The binder covered a face of a cold-shock DNA-binding protein where β-strands display exposed phenylalanines, bordered by lysines, aspartates and glutamines. The binder was an antibody Fv, with a heavy chain (HC) and a light chain (LC). Every structure and outcome below was computed, and none was measured.

Target: MATGIVKFFAQDKGFGFITPDAGGPDVFVHISAIGTGSPLQDGQKVSYDVGQDRKTGKSKAENVAVLR

Starting design: VH: QVQLVQSGAEVKKPGASVKVSCKASGYSYPDNVMNWMRQAPGQGLEWMGWINEYFEIIKYADKFQGRVTFTLDTSISTAYMELSRLRSDDTAVYYCARDRVGPIIEEYWGQGTLVTVSS VL: DVVMTQSPLSLPVTLGQPASISCRSSQSLLYSNGNNGLHWYLQKPGQSPQLLIYKASNRASGVPDRFSGSGSGTDFTLKISRVEAEDVGVYYCMQTFQLPFTFGQGTKLEIK

Predicted structure:
């Protein structure tokens, strides 16, 4: 489990990026990875797991939850 | 500079398929989305769907369900839209448009591809 | 589907005069973060559409400051403070709040 801050979330497209608290590259997040199914907002604090997209093998966030 | 160059005009018969290409120049970002739109002669714009270039996440407009396919060939920086079982009311100029959908939106359109469907 | 209604559909304007185009949606386009999924495009004669205004009020890169967008929810306005010859074309509003994304029917701006 990692934590980070939503860098941006494009609500019309249902995806965005998380800036990890621990540093390193930004992490892709799709709305399907958010338990509530609700869009994220820029600047929200989140917890997440790092997984891989089945189609591309590229890293993405999973089990994303808003903190606070 | 980002430029989108589409394939040339096509004439098709009803029942056929068409595959329009859209070659992008310039750097590709993970937040890039390729949209497809069309515009029938003398008519307004119609959104057909989009594909996220990095994760290949696709949304099609329901109207085109089962008839449209978006694909990518990243080795040549080219997106494709294939429309099958063509009818005369599919006659339109087809556009690709690439968004970078971060906090500041940048959007670039191809020149359009006329597809004419007639017997 | 969200219906986008533009008015007027034809807009003859004298050079140097202001112009205003209205766009109304059949449902609110306001996201919880305060942004609206509403954008304005210009299609100049013989050209592809180009983005003018995104998220109701933000000018796209390279768009002159005589263009401005306003409104929220269901009612939106594009204003041109002083029309120039290069502003001729068809203006579209587009919503990206709900799939499928939909355009208004267009407003043809002409110099009279």
């Amino acid at each position: 489990m990692a934590t980070g801050i939503v860098k941006f979330f494009a609500q019309d497209k249902g995806f965005g990026f998380i800036t990890p608290d621990a540093g390193g590259p930004d992490v892709f997040v799709h709305i399907s990875a958010i338990g509530t199914g609700s869009p994220l907002q820029d600047g929200q604090k989140v917890s997440y797991d790092v997984g891989q997209d089945r189609k591309t093998g590229k890293s993405k966030a999973e089990n994303v939850a808003v903190l606070r | 500079q980002v430029q989108l160059v589409q394939s040339g005009a096509e004439v098709k018969k009803p029942g056929a398929s068409v595959k329009v290409s859209c070659k992008a120049s310039g750097y590709s970002y993970p937040d890039n989305v390729m949209n497809w739109m069309r515009q029938a002669p003398g008519q307004g714009l119609e959104w057909m769907g989009w594909i996220n270039e990095y994760f290949e996440i696709i949304k099609y407009a329901d109207k085109f369900q089962g008839r449209v396919t978006f694909t990518l060939d990243t080795s040549i920086s080219t997106a494709y839209m294939e429309l099958s079982r063509l009818r005369s009311d599919d006659t339109a100029v087809y556009y690709c448009a690439r968004d970078r959908v971060g906090p500041i939106i940048e959007e670039y359109w191809g020149q359009g591809t006329l597809v004419t469907v007639s017997s | 589907d969200v219906v986008m209604t533009q008015s007027p559909l034809s807009l003859p304007v004298t050079l140097g005069q202001p112009a205003s185009i209205s766009c109304r949606s059949s449902q609110s386009l306001l996201y919880s973060n305060g942004n609206n999924g509403l954008h304005w495009y210009l299609q100049k004669p013989g050209q592809s559409p180009q983005l003018l205004i995104y998220k109701a009020s933000n000018r796209a890169s390279g768009v002159p400051d005589r263009f401005s967008g306003s409104g929220s929810g269901t009612d939106f306005t594009l204003k041109i403070s002083r029309v120039e010859a290069e502003d001729v074309g068809v203006y579209y509003c587009m919503q990206t709040f709900q799939l499928p994304f939909t355009f208004g029917q267009g407003t043809k701006l002409e110099i009279k």

Residues are numbered sequentially along each chain, not by an antibody scheme. Binder residues carry the prefix HC or LC.

## Variant 1: HC W50Y

Predicted binding to the target was reduced after HC W50Y. The tryptophan, in CDR-H2, had rested against target K13, and with tyrosine the complex could not be modelled reliably. A broad indole probably covered the lysine's hydrocarbon stem better than a single ring could. The starting design was kept.

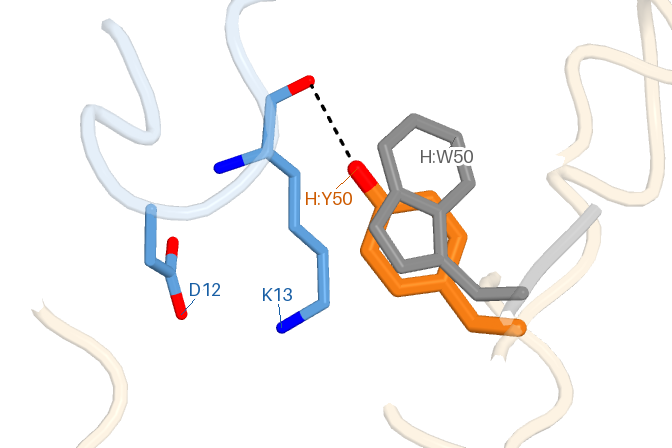
HC W50Y beside target D12 and K13, with the old side chain in gray, the new one in orange and target residues in blue. The close-ups each come from a single predicted structure, whose polar contacts are dashed; the text counts only contacts that most of the models share.

## Variant 2: HC F55N

Once HC F55N was in the sequence, computed affinity was lower. This CDR-H2 phenylalanine had sat among target F28, D53, K58 and K60. Asparagine gave no dependable binding geometry, perhaps because a small polar amide was a poor partner for an aromatic ring and two lysine stems.

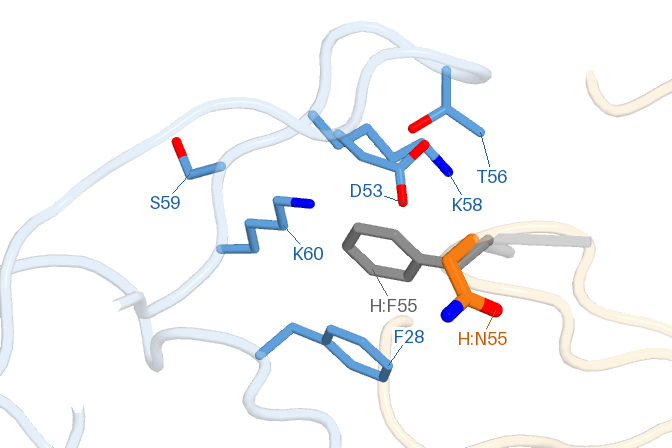
HC F55N with target F28, D53, K58 and K60.

## Variant 3: HC F55V

Against the starting design, HC F55V roughly tied on predicted affinity. Valine still touched target F28 and D53 but no longer reached K58 or K60. Next door, HC Y54 gained contact with target F17 and F28, and its backbone hydrogen bond moved from target K58 to T56, while HC P30 lost target F17.

Set beside the asparagine result, this suggested that nonpolar character mattered more here than a ring, with the neighbouring tyrosine making up some of the difference. The mutation was not carried forward.

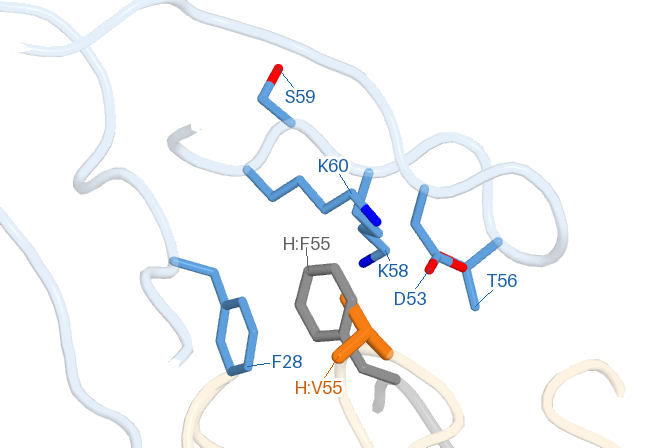
HC F55V among target F28, D53, T56, K58 and K60.

## Variant 4: LC T96R

LC T96R brought a predicted loss in complex formation. The CDR-L3 threonine had both touched and hydrogen-bonded to target D12. Arginine could in principle pair with that aspartate, but the variant had no trustworthy placement on the target. The side chain may have been too long for the space, or its charge too near target K13.

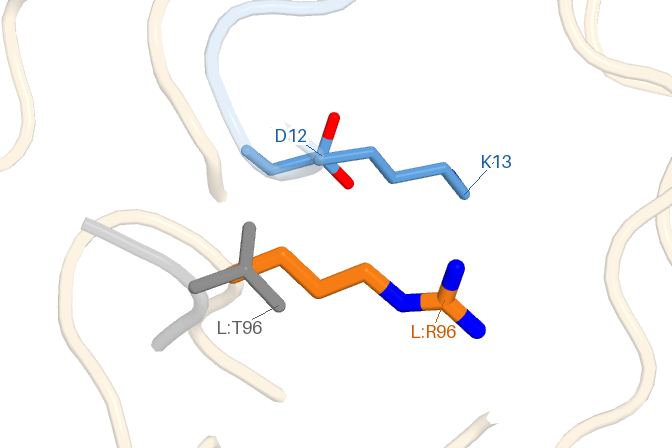
LC T96R near target D12 and K13.

## Variant 5: HC P30S

The HC P30S variant was expected to bind more weakly than the starting design. Proline in CDR-H1 had lain against target F17, whereas the serine complex was too uncertain to read. Proline rings stack well on aromatic faces and also stiffen loops, and losing either property could have been the cost.

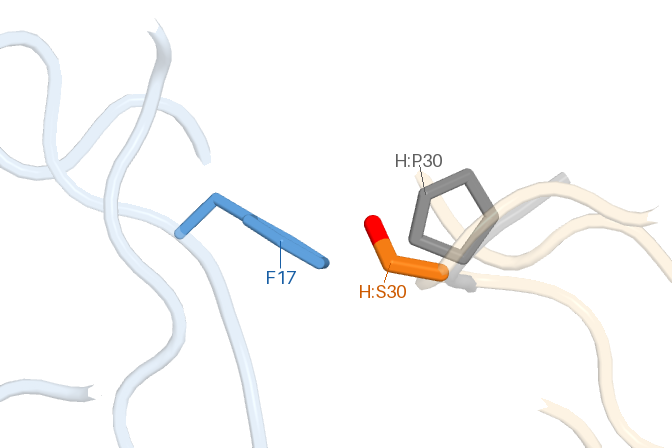
HC P30S and target F17.

## Variant 6: HC V33F

HC V33F left the binder holding the target less tightly in the prediction. The CDR-H1 valine had fitted against target K13 and F15, and no convincing complex emerged with phenylalanine. Since both residues are nonpolar, excess bulk was the likelier problem.

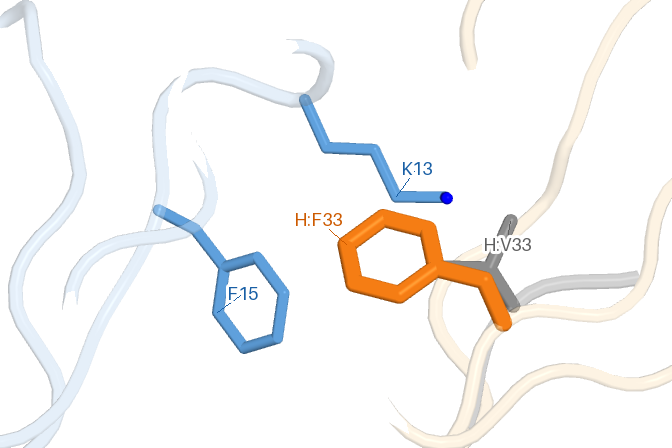
HC V33F next to target K13 and F15.

## Variant 7: LC N33H

Modelled binding fell after LC N33H. The asparagine, in CDR-L1, had touched target Q41 in a loop at the edge of the site. With histidine the binder's position was uncertain, so no new contacts could be assigned. The ring may have fitted this polar edge less easily than the smaller amide.

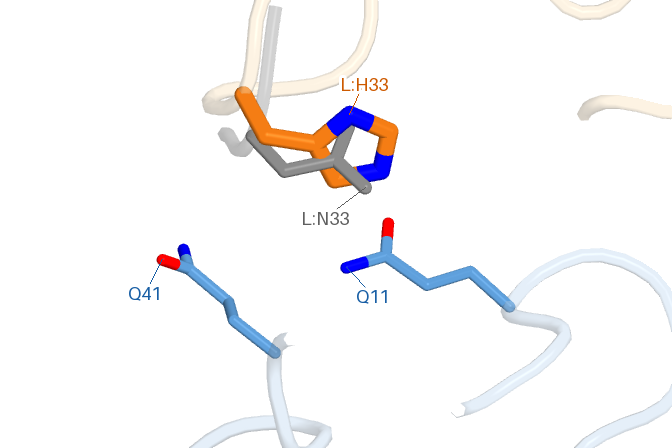
LC N33H with target Q11 and Q41.

## Variant 8: LC N33L

With LC N33L in place, predicted affinity was lower. Asparagine's contact with target Q41 again gave way to a complex that could not be placed with confidence. Leucine is branched like asparagine but is bulkier and nonpolar. Together, the two substitutions pointed to a preference for a small polar side chain.

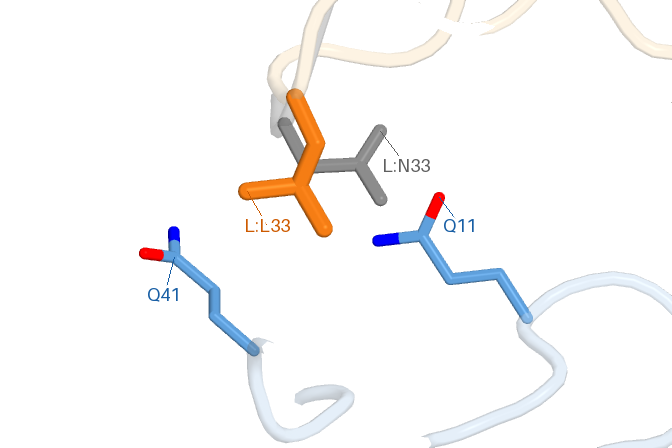
LC N33L with target Q11 and Q41.

## Variant 9: LC Y31N

Against the starting design, still the best design so far, LC Y31N lost on computed affinity. The CDR-L1 tyrosine had lain along target Q11 and D12 and hydrogen-bonded to the backbone of that aspartate. Asparagine produced no reliable bound arrangement. Although able to form hydrogen bonds, it was probably too short to cover the same stretch of loop.

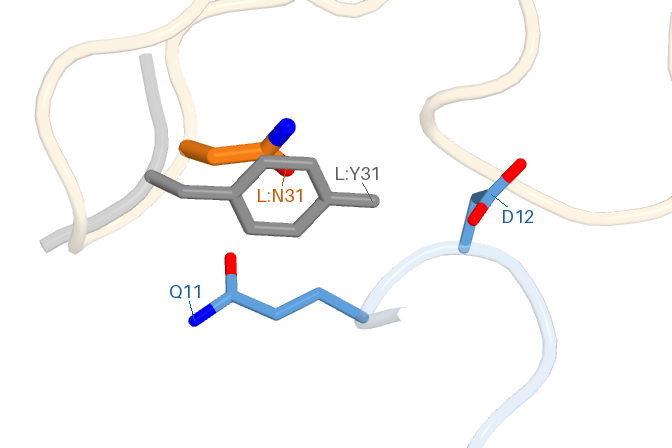
LC Y31N beside target Q11 and D12.

## Variant 10: LC Y31F

For LC Y31F, the computed effect on complex formation was a gain. Phenylalanine stayed against target Q11 and D12 while giving up the hydrogen bond. Target Q11 picked up backbone and side-chain hydrogen bonds from LC S32 and a contact with LC N33, although LC F101 lost touch with target D12.

The ring therefore seemed to be the useful part of the tyrosine, and removing the hydroxyl may have let CDR-L1 settle closer to target Q11. This became the best design so far, and later variants carried LC Y31F.

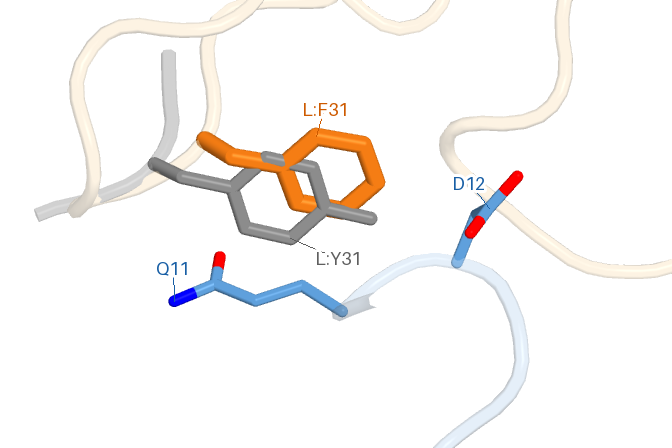
LC Y31F beside target Q11 and D12.

## Variant 11: HC Y54E

HC Y54E was predicted to bind more weakly than the best design so far. The CDR-H2 tyrosine had leaned on target K58 and made a backbone hydrogen bond to it. Glutamate kept the contact but had a salt bridge in place of that bond, and LC S32 lost its backbone hydrogen bond to target Q11. Exposed charge pairs compete with water, and this one apparently did not make up for the aromatic ring.

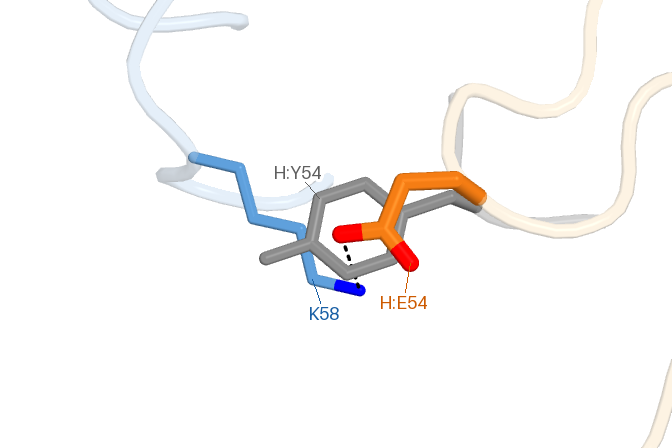
HC Y54E and target K58.

## Variant 12: HC I57A

HC I57A left the binder with a far weaker predicted hold on the target. The CDR-H2 isoleucine had pressed against target F28, and with alanine no credible complex was found. A lone methyl group presumably could not reach the ring, leaving part of the hydrophobic patch uncovered.

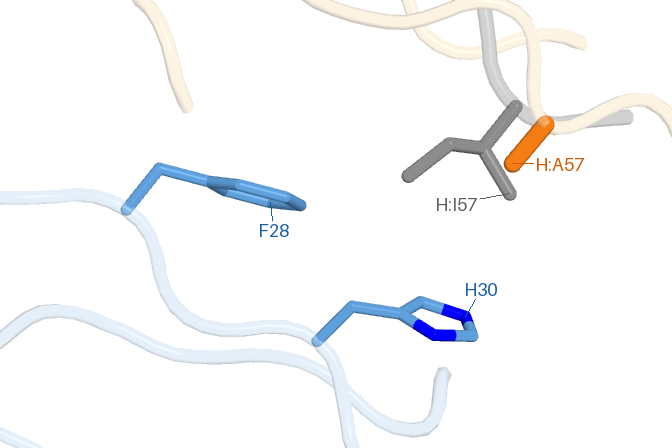
HC I57A near target F28 and H30.

## Variant 13: HC D99E

Predicted binding improved greatly after HC D99E. The CDR-H3 aspartate had only grazed target K13, whereas glutamate, one methylene longer, formed a salt bridge with it. The new carboxylate also came near the like charge of target D12, and HC Y54 lost its backbone hydrogen bond to target K58.

The added reach seemed to outweigh both costs. Target K13 was already flanked by nonpolar binder side chains, a setting in which a countercharge can be especially valuable. HC D99E joined LC Y31F in the best design so far.

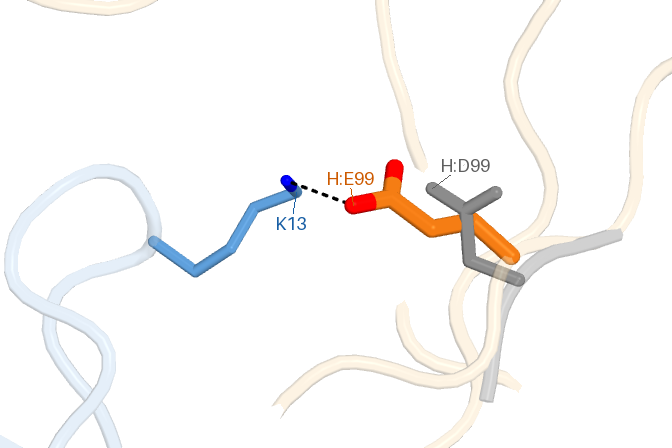
HC D99E and target K13.

## Variant 14: HC D31W

Once HC D31W was added, modelled affinity was lower. This CDR-H1 aspartate, which touched target F8 in the starting design, by now lay against target F17, and tryptophan did the same. HC P30 lost target F17 and HC I57 lost target H30, while HC N52 gained target F15 and HC Y54 regained its backbone bond to target K58. The indole may simply have displaced the proline from its partner, though these mixed changes did not settle the cause.

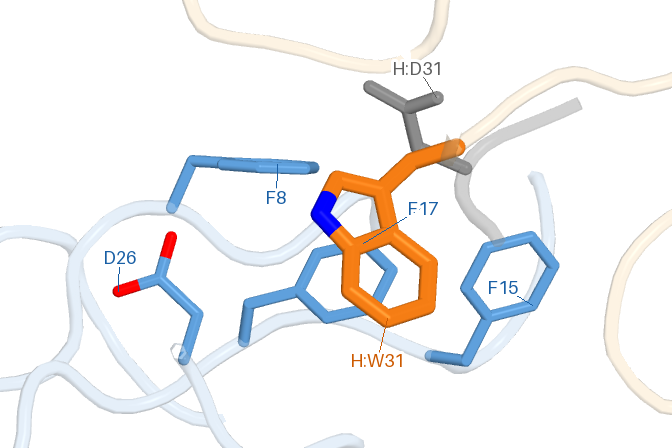
HC D31W with target F8, F15, F17 and D26.

## Variant 15: LC S32T

Against the best design so far, LC S32T was about level on predicted affinity. Like serine, threonine in this CDR-L1 position hydrogen-bonded to target Q11 and Q41 and kept the backbone bond to Q11. The shared hydroxyl appeared to do the work, with the extra methyl adding little. Serine was retained.

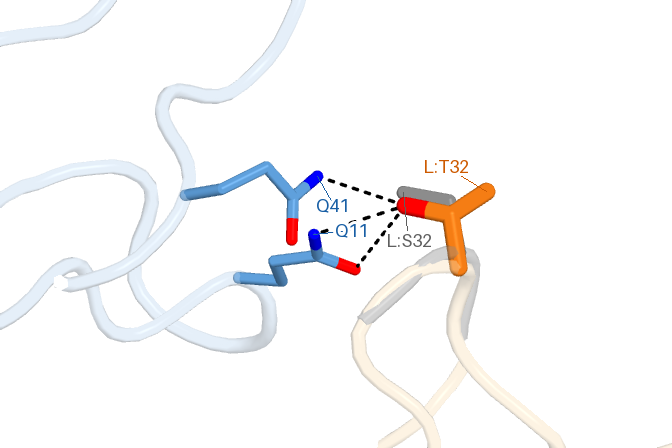
LC S32T with target Q11 and Q41.

## Variant 16: HC N52L

HC N52L produced a predicted gain in complex formation. The CDR-H2 asparagine had scarcely reached target F15 and F28, and leucine sat against both. HC Y54 recovered its backbone hydrogen bond to target K58, while HC W50 lost contact with target F15 and HC I57 with target H30. A nonpolar side chain likely suited the two rings better than an amide did. The mutation was carried forward with LC Y31F and HC D99E.

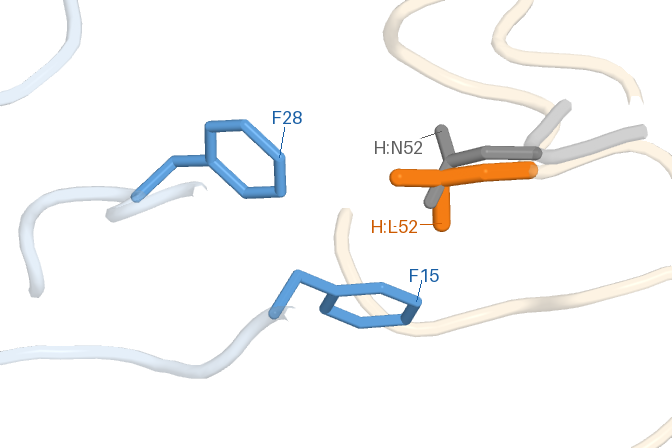
HC N52L next to target F15 and F28.

## Variant 17: HC L52I

The HC L52I variant was expected to show weaker binding than the best design so far. Isoleucine kept leucine's contact with target F15 but missed F28. Elsewhere, HC V101 lost target F8, although HC I57 regained target H30 and LC T96 formed a hydrogen bond to target D12. Because the two residues are isomers, shape was the probable cause: leucine branches farther from the backbone and could span both rings. Leucine stayed.

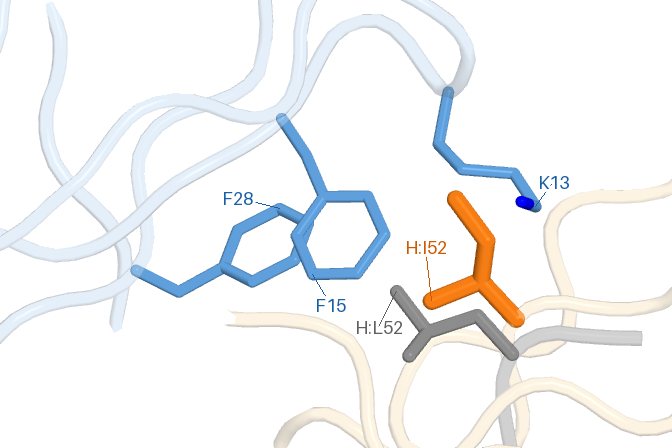
HC L52I with target K13, F15 and F28.

## Variant 18: HC Y54W

HC Y54W left the binder holding the target about as tightly in the prediction. Tryptophan lay against target K58 as tyrosine had, but without the backbone hydrogen bond, and HC F55 traded target D53 for F17. Either aromatic side chain seemed able to cover the lysine stem better than glutamate had. Tyrosine was kept.

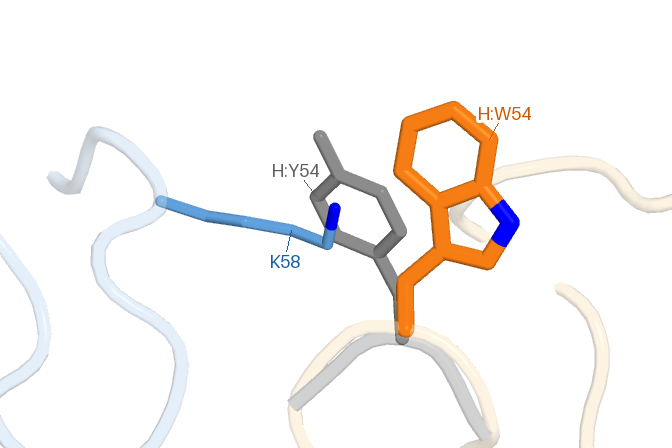
HC Y54W and target K58.

## The best design overall

The best design was variant 16, which combined LC Y31F, HC D99E and HC N52L. Its predicted binding was far better than that of the starting design, and its interface was modelled with confidence.

Final design: VH: QVQLVQSGAEVKKPGASVKVSCKASGYSYPDNVMNWMRQAPGQGLEWMGWILEYFEIIKYADKFQGRVTFTLDTSISTAYMELSRLRSDDTAVYYCARERVGPIIEEYWGQGTLVTVSS VL: DVVMTQSPLSLPVTLGQPASISCRSSQSLLFSNGNNGLHWYLQKPGQSPQLLIYKASNRASGVPDRFSGSGSGTDFTLKISRVEAEDVGVYYCMQTFQLPFTFGQGTKLEIK

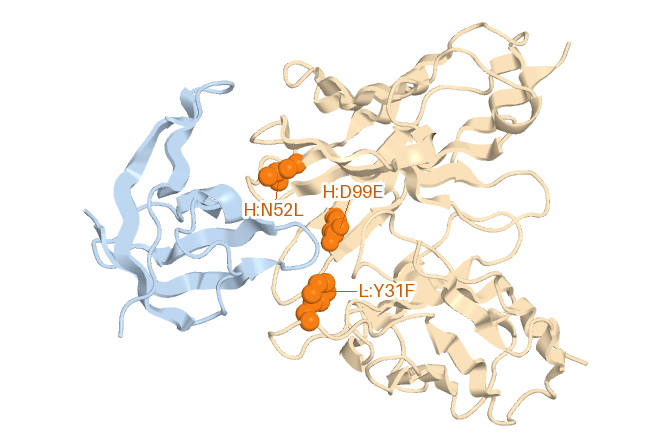
The whole final complex, with the target in pale blue, the binder in pale orange and the side chains from LC Y31F, HC D99E and HC N52L as orange spheres.

## What this target wants from a binder

The predictions favored well-fitted nonpolar cover for the target's phenylalanines. HC L52 spanned target F15 and F28, HC I57 and HC F55 added to the cover on F28, HC P30 met target F17, and HC V101 and HC P103 lay on target F8. HC position 55 tolerated valine, and HC position 54 accepted either tyrosine or tryptophan against target K58.

Target K13 was best served by HC W50 and a compact HC V33 alongside it, with an acid long enough to reach its charge at HC position 99. On the loop holding target Q11 and D12, the predictions favored a plain aromatic ring at LC position 31, a small hydroxyl side chain at LC 32, asparagine at LC 33 and threonine at LC 96.

They disfavored shrinking HC W50 or HC I57, putting small polar residues at HC 30, HC 55 or LC 31, and adding bulk at HC 31, HC 33, LC 33 or LC 96. Even moving the branch point at HC 52 had a predicted cost. A new salt bridge was favored where it came from lengthening an existing acid, but not where it replaced an aromatic contact.